# Computed mutations at the interface between a 64-residue minibinder and a bacterial SRPBCC family protein

The target is an SRPBCC family protein from Bacteria.

Target sequence: MSSPSRGIDITSSVIVRRPPAEVFAFIADPENNPRWQKGMKSCRITSEGPFELGATYAQEARFLGKKIETLFEVTAFEAGRMIEITSTSGTFPIQVRRSVEPVPEGTRVRARVQGDPTGVNALAKPLMKRMVKSSVDGDYARLKSLLEGDDRA

Starting binder, the first reference: MLNLTKEEKEYLASLIFQHGGFFVSIDDESMDRILEEFKDSPEEEKEFAKNAFDYVRELKREAQ

Backbone model:
């Protein structure tokens, strides 16, 4: 049984038939994001050094014909296993935690997206949650297809 | 029955635009799928979602 929540808290999961180290390296590099996240025009690392805890990047997306820039920071990191990014711009902070785990078929990728859209109309929150869930599920389906499709290349 | 005011439309558009590239890449197929998920929701939520997506479609037409 799920219970109502006041904020965004959604999960998504796919199995990618690729080794965990390969999958993690791909999803942990934000410059790959345009290849699998719909609407993403570019992502540019803005910090120096390895892309780990405290690293930052700027992404540009096209949404409804407009370019939208969003800034992110890595707020948790476990090499080879988990990365969490948190938006540092926008109406409210959004946290995305992505993790990988080995399974017999390859790699299970899990995503958790959390945010607290305080000030959003109460009737708008169910819609916003569904829009986020739909978008996230679609992106991870594209991730699976992309990484598994490279077998043909 | 809720109809979005001009101010509510502008607020919704602002939230979507500021988070759309991160959260949602909205196309007609996605909107249809989401509206179907609301079929068993309270009537006020269904009406809001339909009205919001009618507004999003209007914005998409103007952006082209």
């Amino acid at each position: 049984m799920s219970s109502p929540s006041r904020g965004i808290d959604i999960t998504s999961s796919v199995i990618v038939r690729r080794p965990p180290a390969e999958v993690f390296a791909f999803i942990a590099d934000p410059e790959n994001n345009p290849r699998w996240q719909k609407g993403m025009k570019s992502c540019r690392i803005t910090s120096e050094g390895p892309f780990e805890l405290g690293a930052t990047y700027a992404q540009e997306a096209r949404f409804l014909g407009k370019k939208i820039e969003t800034l992110f920071e890595v707020t948790a990191f476990e090499a080879g296993r988990m990365i969490e990014i948190t938006s540092t711009s926008g109406t409210f902070p959004i946290q995305v935690r992505r993790s990988v785990e080995p399974v017999p078929e390859g790699t299970r990728v899990r995503a958790r997206v959390q945010g607290d859209p305080t000030g959003v109309n109460a009737l708008a929150k169910p819609l916003m949650k569904r829009m986020v869930k739909s978008s996230v599920d679609g992106d991870y389906a594209r991730l699976k297809s992309l990484l598994e499709g490279d077998d043909r290349a | 029955m809720l109809n979005l005011t001009k101010e509510e439309k502008e607020y919704l558009a602002s939230l979507i635009f500021q988070h759309g590239g991160f959260f949602v890449s909205i196309d007609d197929e996605s909107m249809d799928r989401i509206l179907e998920e609301f079929k068993d929701s309270p009537e006020e939520e269904k009406e809001f979602a339909k009205n919001a997506f009618d507004y999003v479609r209007e914005l998409k037409r103007e952006a082209q």

The structures and effects described here are all computed; no experiment has yet tested them.

## Helix 1 and its neighbours on helices 2 and 3

The first mutant combines F22Q and F23I on the binder's helix 1 with F38D on helix 2. Its predicted affinity is much lower, and the reference stands. In the reference, F22 packs against target I94; Q22 makes only slight contact with M40, Q59, T70 and F72. I23 keeps the contacts of F23 with target I94 and V132. D38 gains a salt bridge with target R130 but loses F38's packing on P126 and L127. Exchanging apolar rings for polar groups at 22 and 38 probably hurts, though the mutations are not separated.

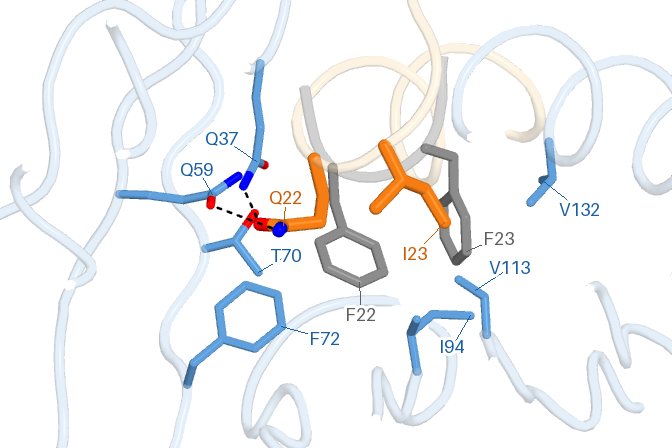
Close-up of F22Q and F23I, with the old side chains gray, the new ones orange, and target residues including I94 and V132 blue. Dashes in these pictures mark polar contacts in a single prediction; a bond that most other predictions lack is treated as absent in the text.

The next mutant carries Q18P on helix 1, F38H on helix 2 and K60E on helix 3. It is predicted to bind far worse, so the reference is unchanged. Before mutation, Q18 hydrogen-bonds to the side chain and backbone of target T91, F38 packs on P126, L127 and R130, and K60 lies against L64. The mutant's modelled complex is too uncertain to assign new contacts. Proline tends to disrupt helices, which may contribute, but the three effects cannot be told apart.

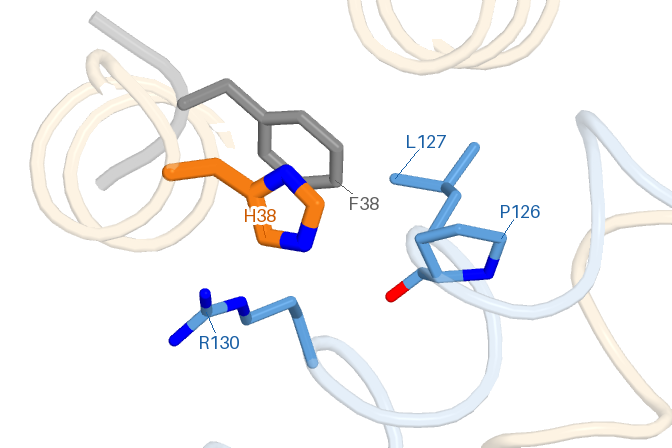
Close-up of F38H, with the variant laid onto the earlier design's pose, near target P126, L127 and R130.

F17E and H19N on helix 1 are joined by E37Q on helix 2 in another mutant. Predicted affinity is about the same, and the reference is kept. F17 packs on target F63 and K66, whereas E17 forms a salt bridge with K66. N19 has only loose contact with G90, T91 and F92, where H19 packs and also hydrogen-bonds to the T91 backbone. Q37 replaces a salt bridge to R130 with a hydrogen bond. The new polar contacts may offset the weaker ones at position 19.

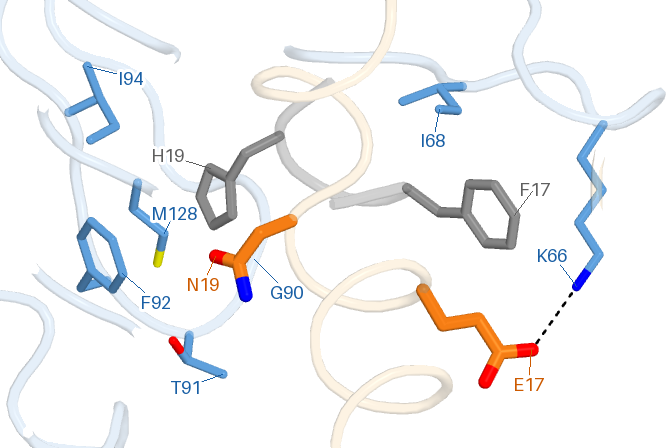
Close-up of H19N and F17E, with target residues including K66, T91 and F92.

L15F on helix 1, E37V on helix 2 and F53A on helix 3 make up the following mutant. It is a far poorer predicted binder, and the reference remains in place. L15 originally packs on target V120 and M128, E37 pairs with R130, and F53 packs on L127 and M131. The mutant's placement is not reliable enough to show what replaces these contacts. Removal of the E37 charge and the F53 ring could both matter, but neither can be singled out.

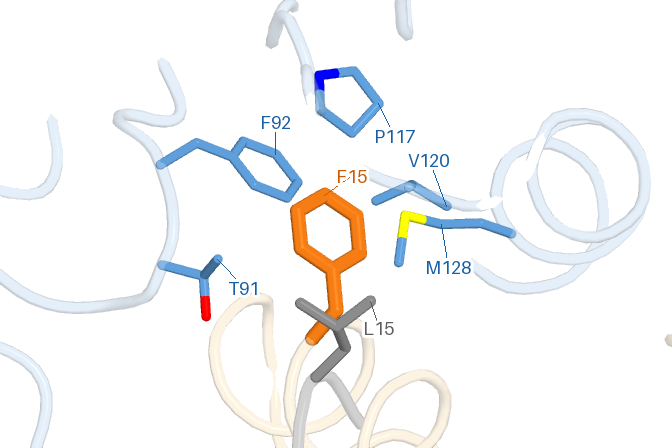
Close-up of L15F, with the variant laid onto the earlier design's pose, near target V120 and M128.

## Position 17 and the adjoining helix 1 surface

Here F17E, on helix 1, is the only mutation. The mutant is predicted to bind better and becomes the new reference. F17's packing on target F63 and K66 gives way to a light touch on I68. Elsewhere, binder Y11 gains packing on N121, Q18 on T91 and V24 on F63, while H19 loses packing on T91 and I26 on F63. A negative charge in the neighbourhood of K66 may be favourable, although no salt bridge appears in this model and the contacts alone do not settle the matter.

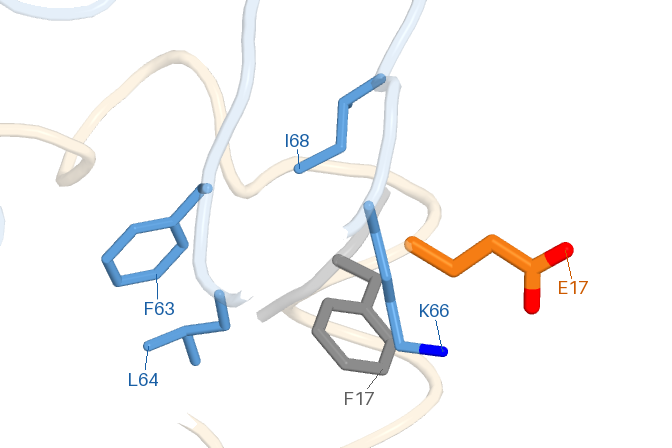
Close-up of F17E, with target F63, L64, K66 and I68.

With E17 now in the reference, one mutant combines E17R and H19R on helix 1 with K60E on helix 3. Predicted affinity falls sharply, and the reference is retained. R17 touches I68 as lightly as E17 does. R19 packs on target F92 and I94 but loses H19's packing on G90 and its hydrogen bonds to T91. E60 has weaker contact with L64 than K60. A positive charge at 17, near target K66, is one plausible penalty among several changes.

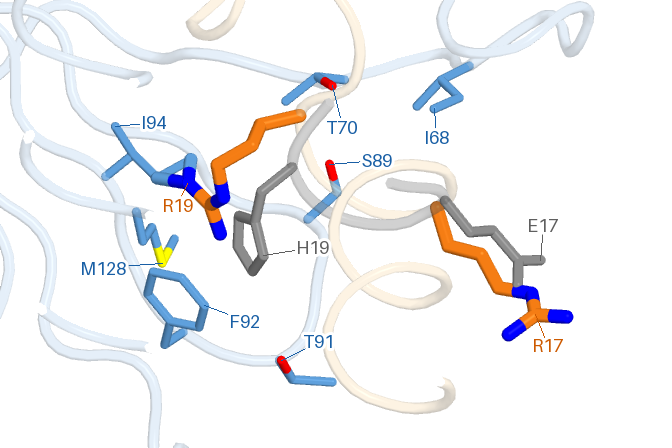
Close-up of H19R and E17R, with target residues including I68, T91, F92 and I94.

F22M on helix 1, E37W on helix 2 and E45D on helix 3 are tested together. This mutant is predicted to bind much more weakly, leaving the reference as it was. In the reference, F22 packs on target F72 and I94, E37 packs on and forms a salt bridge with R130, and E45 packs on P126. No dependable arrangement emerges for the mutant. Loss of the aromatic ring at 22 or the charge at 37 may contribute, but the model cannot divide the blame.

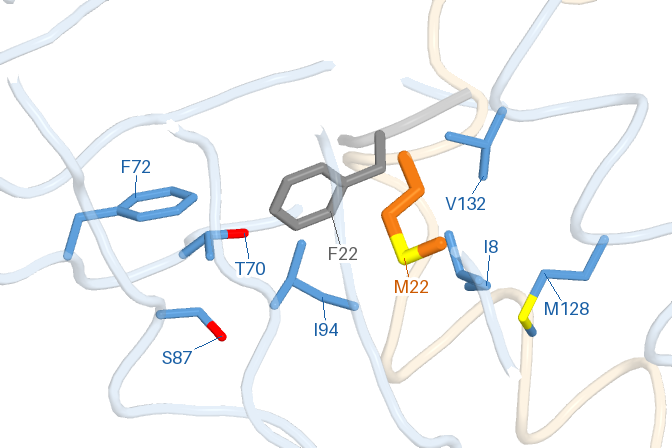
Close-up of F22M, with target residues including I8, F72, I94 and V132.

E17A changes helix 1 alone. It is expected to reduce affinity, so E17 stays in the reference. Both side chains only graze target I68. Around them, binder F22 gains packing on V113 and V132 but loses F72, F23 loses V132, and V56 loses L64. Direct contacts at 17 do not explain the result; removal of the negative charge is a possible cause.

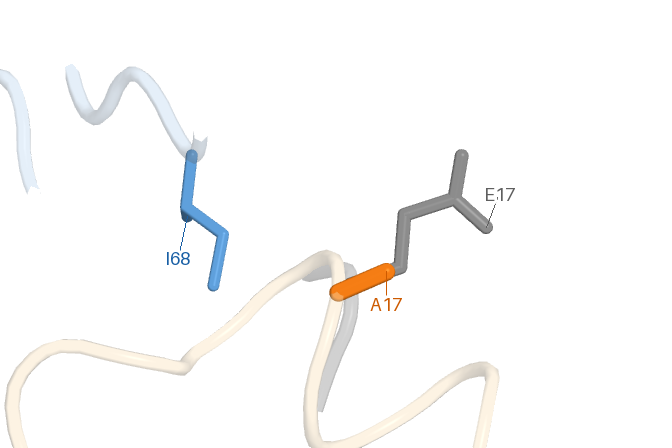
Close-up of E17A beside target I68.

## Helix 3, the first loop and the start of helix 2

The next mutant has Y11N on helix 1 and F48Y and F53W on helix 3. Predicted affinity is essentially unchanged, and the reference is kept. N11 has no lasting target contact, whereas Y11 packs on V120, N121 and A124. Y48 keeps L123 and A124 but loses L127, and W53 only brushes M131 where F53 packs on L127 and M131. New packing by binder L15 on V120 and M31 on L127 may compensate for these losses.

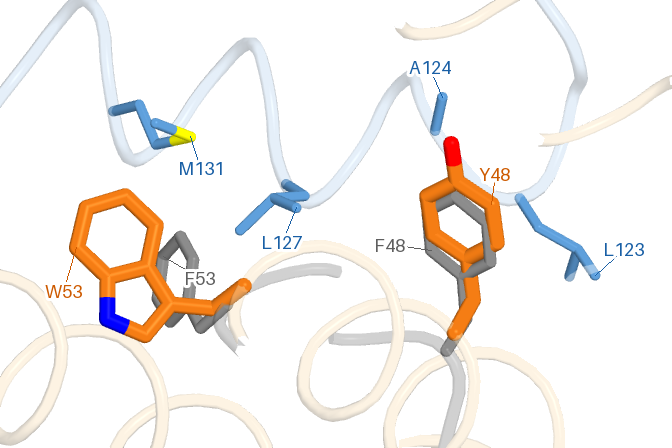
Close-up of F48Y and F53W, with target L123, A124, L127 and M131.

V24F on helix 1, E37V on helix 2 and A52I on helix 3 form another mutant. It is predicted to bind far worse, and the reference does not change. F24 moves from V24's contacts with target G39 and F63 to K38, G39, M40 and A61. V37 still packs on R130 but loses the salt bridge, while I52 gains firmer packing on L127. An uncharged side chain at 37 cannot pair with R130, a likely but unisolated cost.

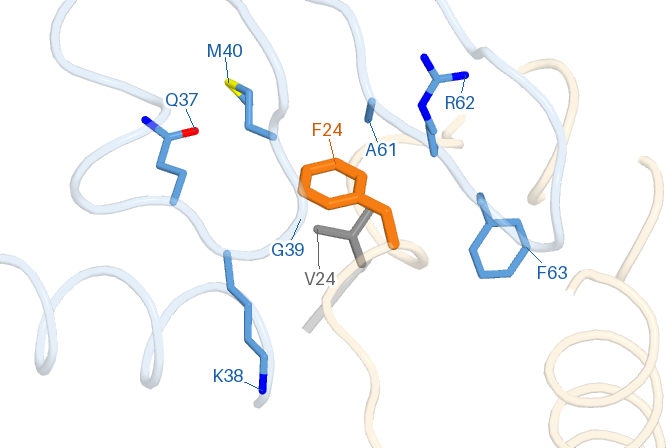
Close-up of V24F, with target residues including K38, G39, A61 and F63.

G21E on helix 1, I26M in the following loop and S30M on helix 2 come next. Together they are expected to enhance affinity, and all three enter the new reference. E21 packs on target I94, where G21 makes only slight contacts; M26 keeps I26's packing on M131; and M30 packs on S134, which S30 scarcely meets. Binder Y11 also gains a hydrogen bond to the G119 backbone, while H19 gives up its bond to the T91 backbone and packs on P117. Longer side chains at 21 and 30 may help by adding contact, but the gain belongs to the set.

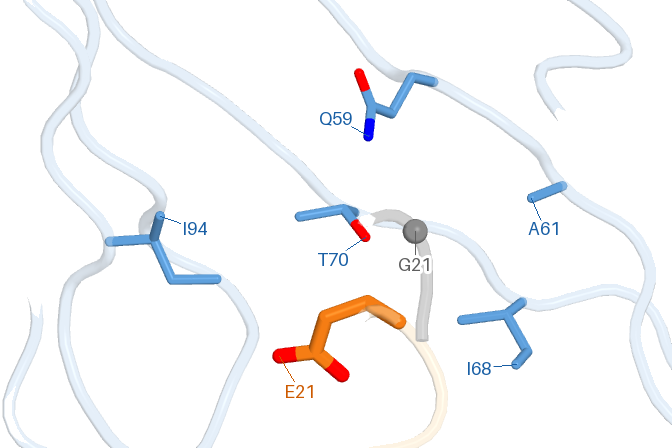
Close-up of G21E, with target Q59, A61, I68, T70 and I94.

From this new reference, a mutant takes V24F on helix 1, F38W on helix 2 and L59T on helix 3. It is a much poorer predicted binder, and the reference holds. F24 keeps target F63 but loses A61. W38 retains P126, L127 and R130, and T59 retains L64. Away from these sites, binder Y11 loses its hydrogen bonds to the G119 and N121 backbones. Extra bulk at 24 and 38 may fit poorly, but the surviving contacts do not explain so large a drop.

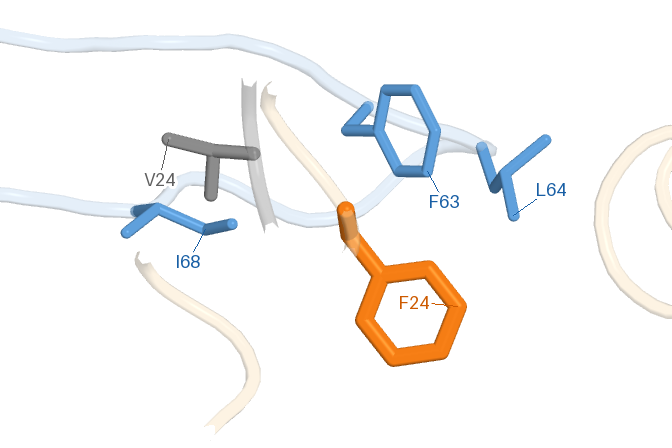
Close-up of V24F, with the old binder laid onto the new pose, near target F63, L64 and I68.

## The helix 1 face, R130 and K38

Y11M, L15Y and F23Y all lie on helix 1. This mutant's predicted affinity is much lower, and the reference is unchanged. M11 loses Y11's hydrogen bonds to the target G119 and N121 backbones, while Y15 still packs on V120 and M128 and Y23 on F63 and M131. The binder also shifts, costing H19 its contacts with P117, T118 and M128. Added polar hydroxyls at 15 and 23 may be unwelcome among apolar neighbours, but no single mutation can be held responsible.

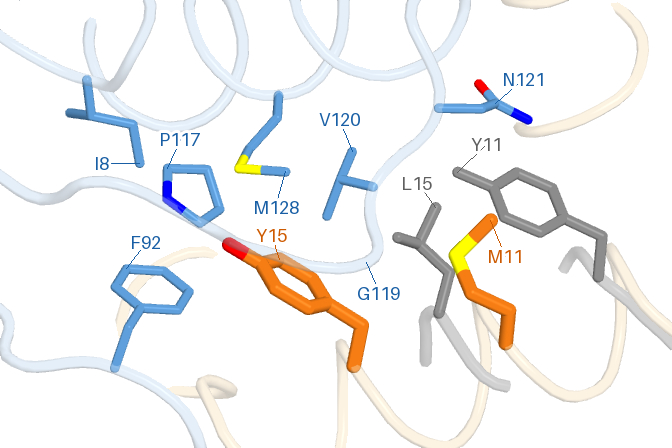
Close-up of L15Y and Y11M, with target residues including G119, V120, N121 and M128.

E37Q stands alone on helix 2. Predicted affinity is about the same, and the reference keeps E37. The glutamine still packs on target R130 and exchanges the salt bridge for a hydrogen bond to S134. One polar interaction may therefore stand in for another.

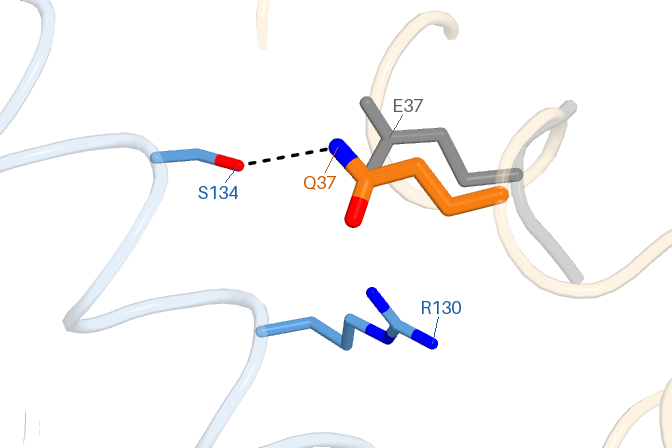
Close-up of E37Q, with target R130 and S134.

L15K on helix 1, F38L on helix 2 and F53L on helix 3 are combined next. The mutant is predicted to bind far more weakly, so the reference stays. K15 barely meets T118 and loses L15's packing on target V120 and M128. L38 keeps R130 but not P126 or L127, whereas L53 preserves both of F53's contacts. A charged side chain is a poor match for the apolar surface at V120 and M128, although its share of the loss is unknown.

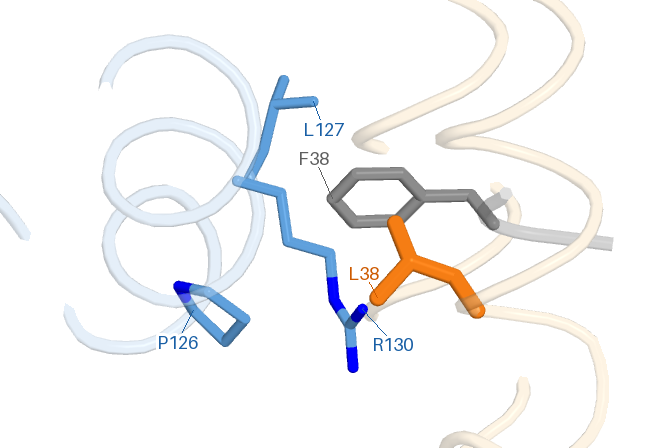
Close-up of F38L, with target P126, L127 and R130.

D27Y replaces a single residue in the loop after helix 1. It is predicted to bind worse, and D27 remains in the reference. D27 forms a salt bridge with target K38; Y27 packs on that lysine instead. Losing the opposite charge is a likely reason.

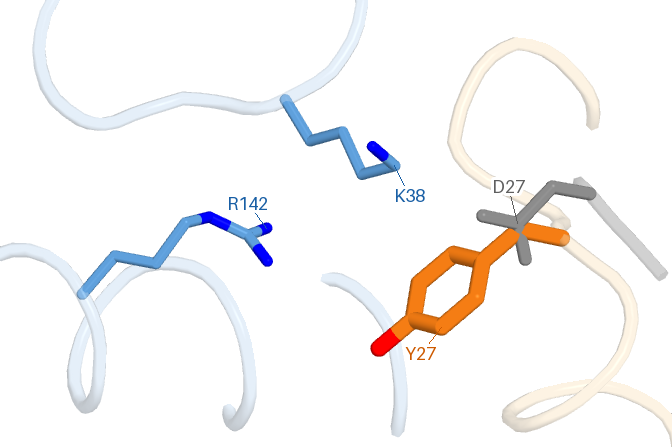
Close-up of D27Y, with target K38 and R142.

F22L is another single mutation on helix 1. It is expected to reduce affinity, and the reference keeps F22. The phenylalanine packs on target I8, F92, I94, M128 and V132, but the leucine packs only on V132. The smaller, non-aromatic side chain probably fills this apolar site less well.

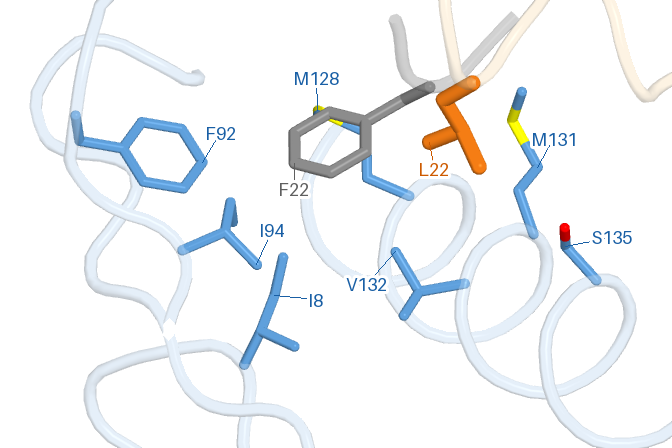
Close-up of F22L, with target residues including I8, F92, I94, M128 and V132.

## The final complex

The best design is the last reference, carrying F17E, G21E, I26M and S30M. It is predicted to bind far better than the starting binder.

Final binder: MLNLTKEEKEYLASLIEQHGEFFVSMDDEMMDRILEEFKDSPEEEKEFAKNAFDYVRELKREAQ

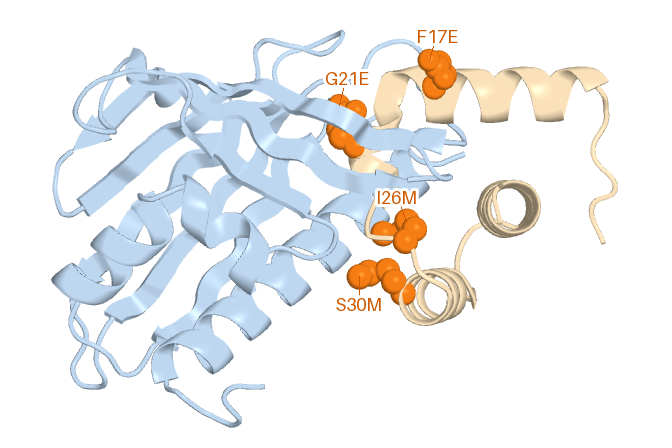
The whole final complex, with the target pale blue, the binder pale orange, and the side chains that differ from the start shown as orange spheres.

## What this target wants from a binder

The predictions favor a large aromatic side chain at binder position 22, set among target I8, F92, I94, M128 and V132. F22L alone lowers predicted affinity, and the mutants with glutamine or methionine there also do worse, though in company. Around it, L15 packs on V120 and M128, and F38 on P126, L127 and R130. Keeping these apolar residues is the cautious choice, but their replacements are never tested alone.

Charge matters near the edges. The predictions favor a negative residue at 27, opposite target K38, and glutamate over phenylalanine or alanine at 17, near K66, even though direct contact there is slight. At 37, facing R130, glutamate and glutamine are predicted to serve about equally well; valine and tryptophan appear only in much weaker combinations.

E21, M26 and M30 are favored as a set, with packing on I94, M131 and S134 respectively. Positions 11, 48 and 53 are less clear: asparagine, tyrosine and tryptophan there together leave predicted affinity about level, so the original contacts are not shown to be indispensable.

What the predictions advise against most clearly is shrinking F22, removing the negative charge at 17, or giving up the one at 27. Proline at 18, arginine at 17 or 19, phenylalanine at 24 and glutamate at 60 deserve caution too, but each occurs only alongside other mutations, so its own effect remains open.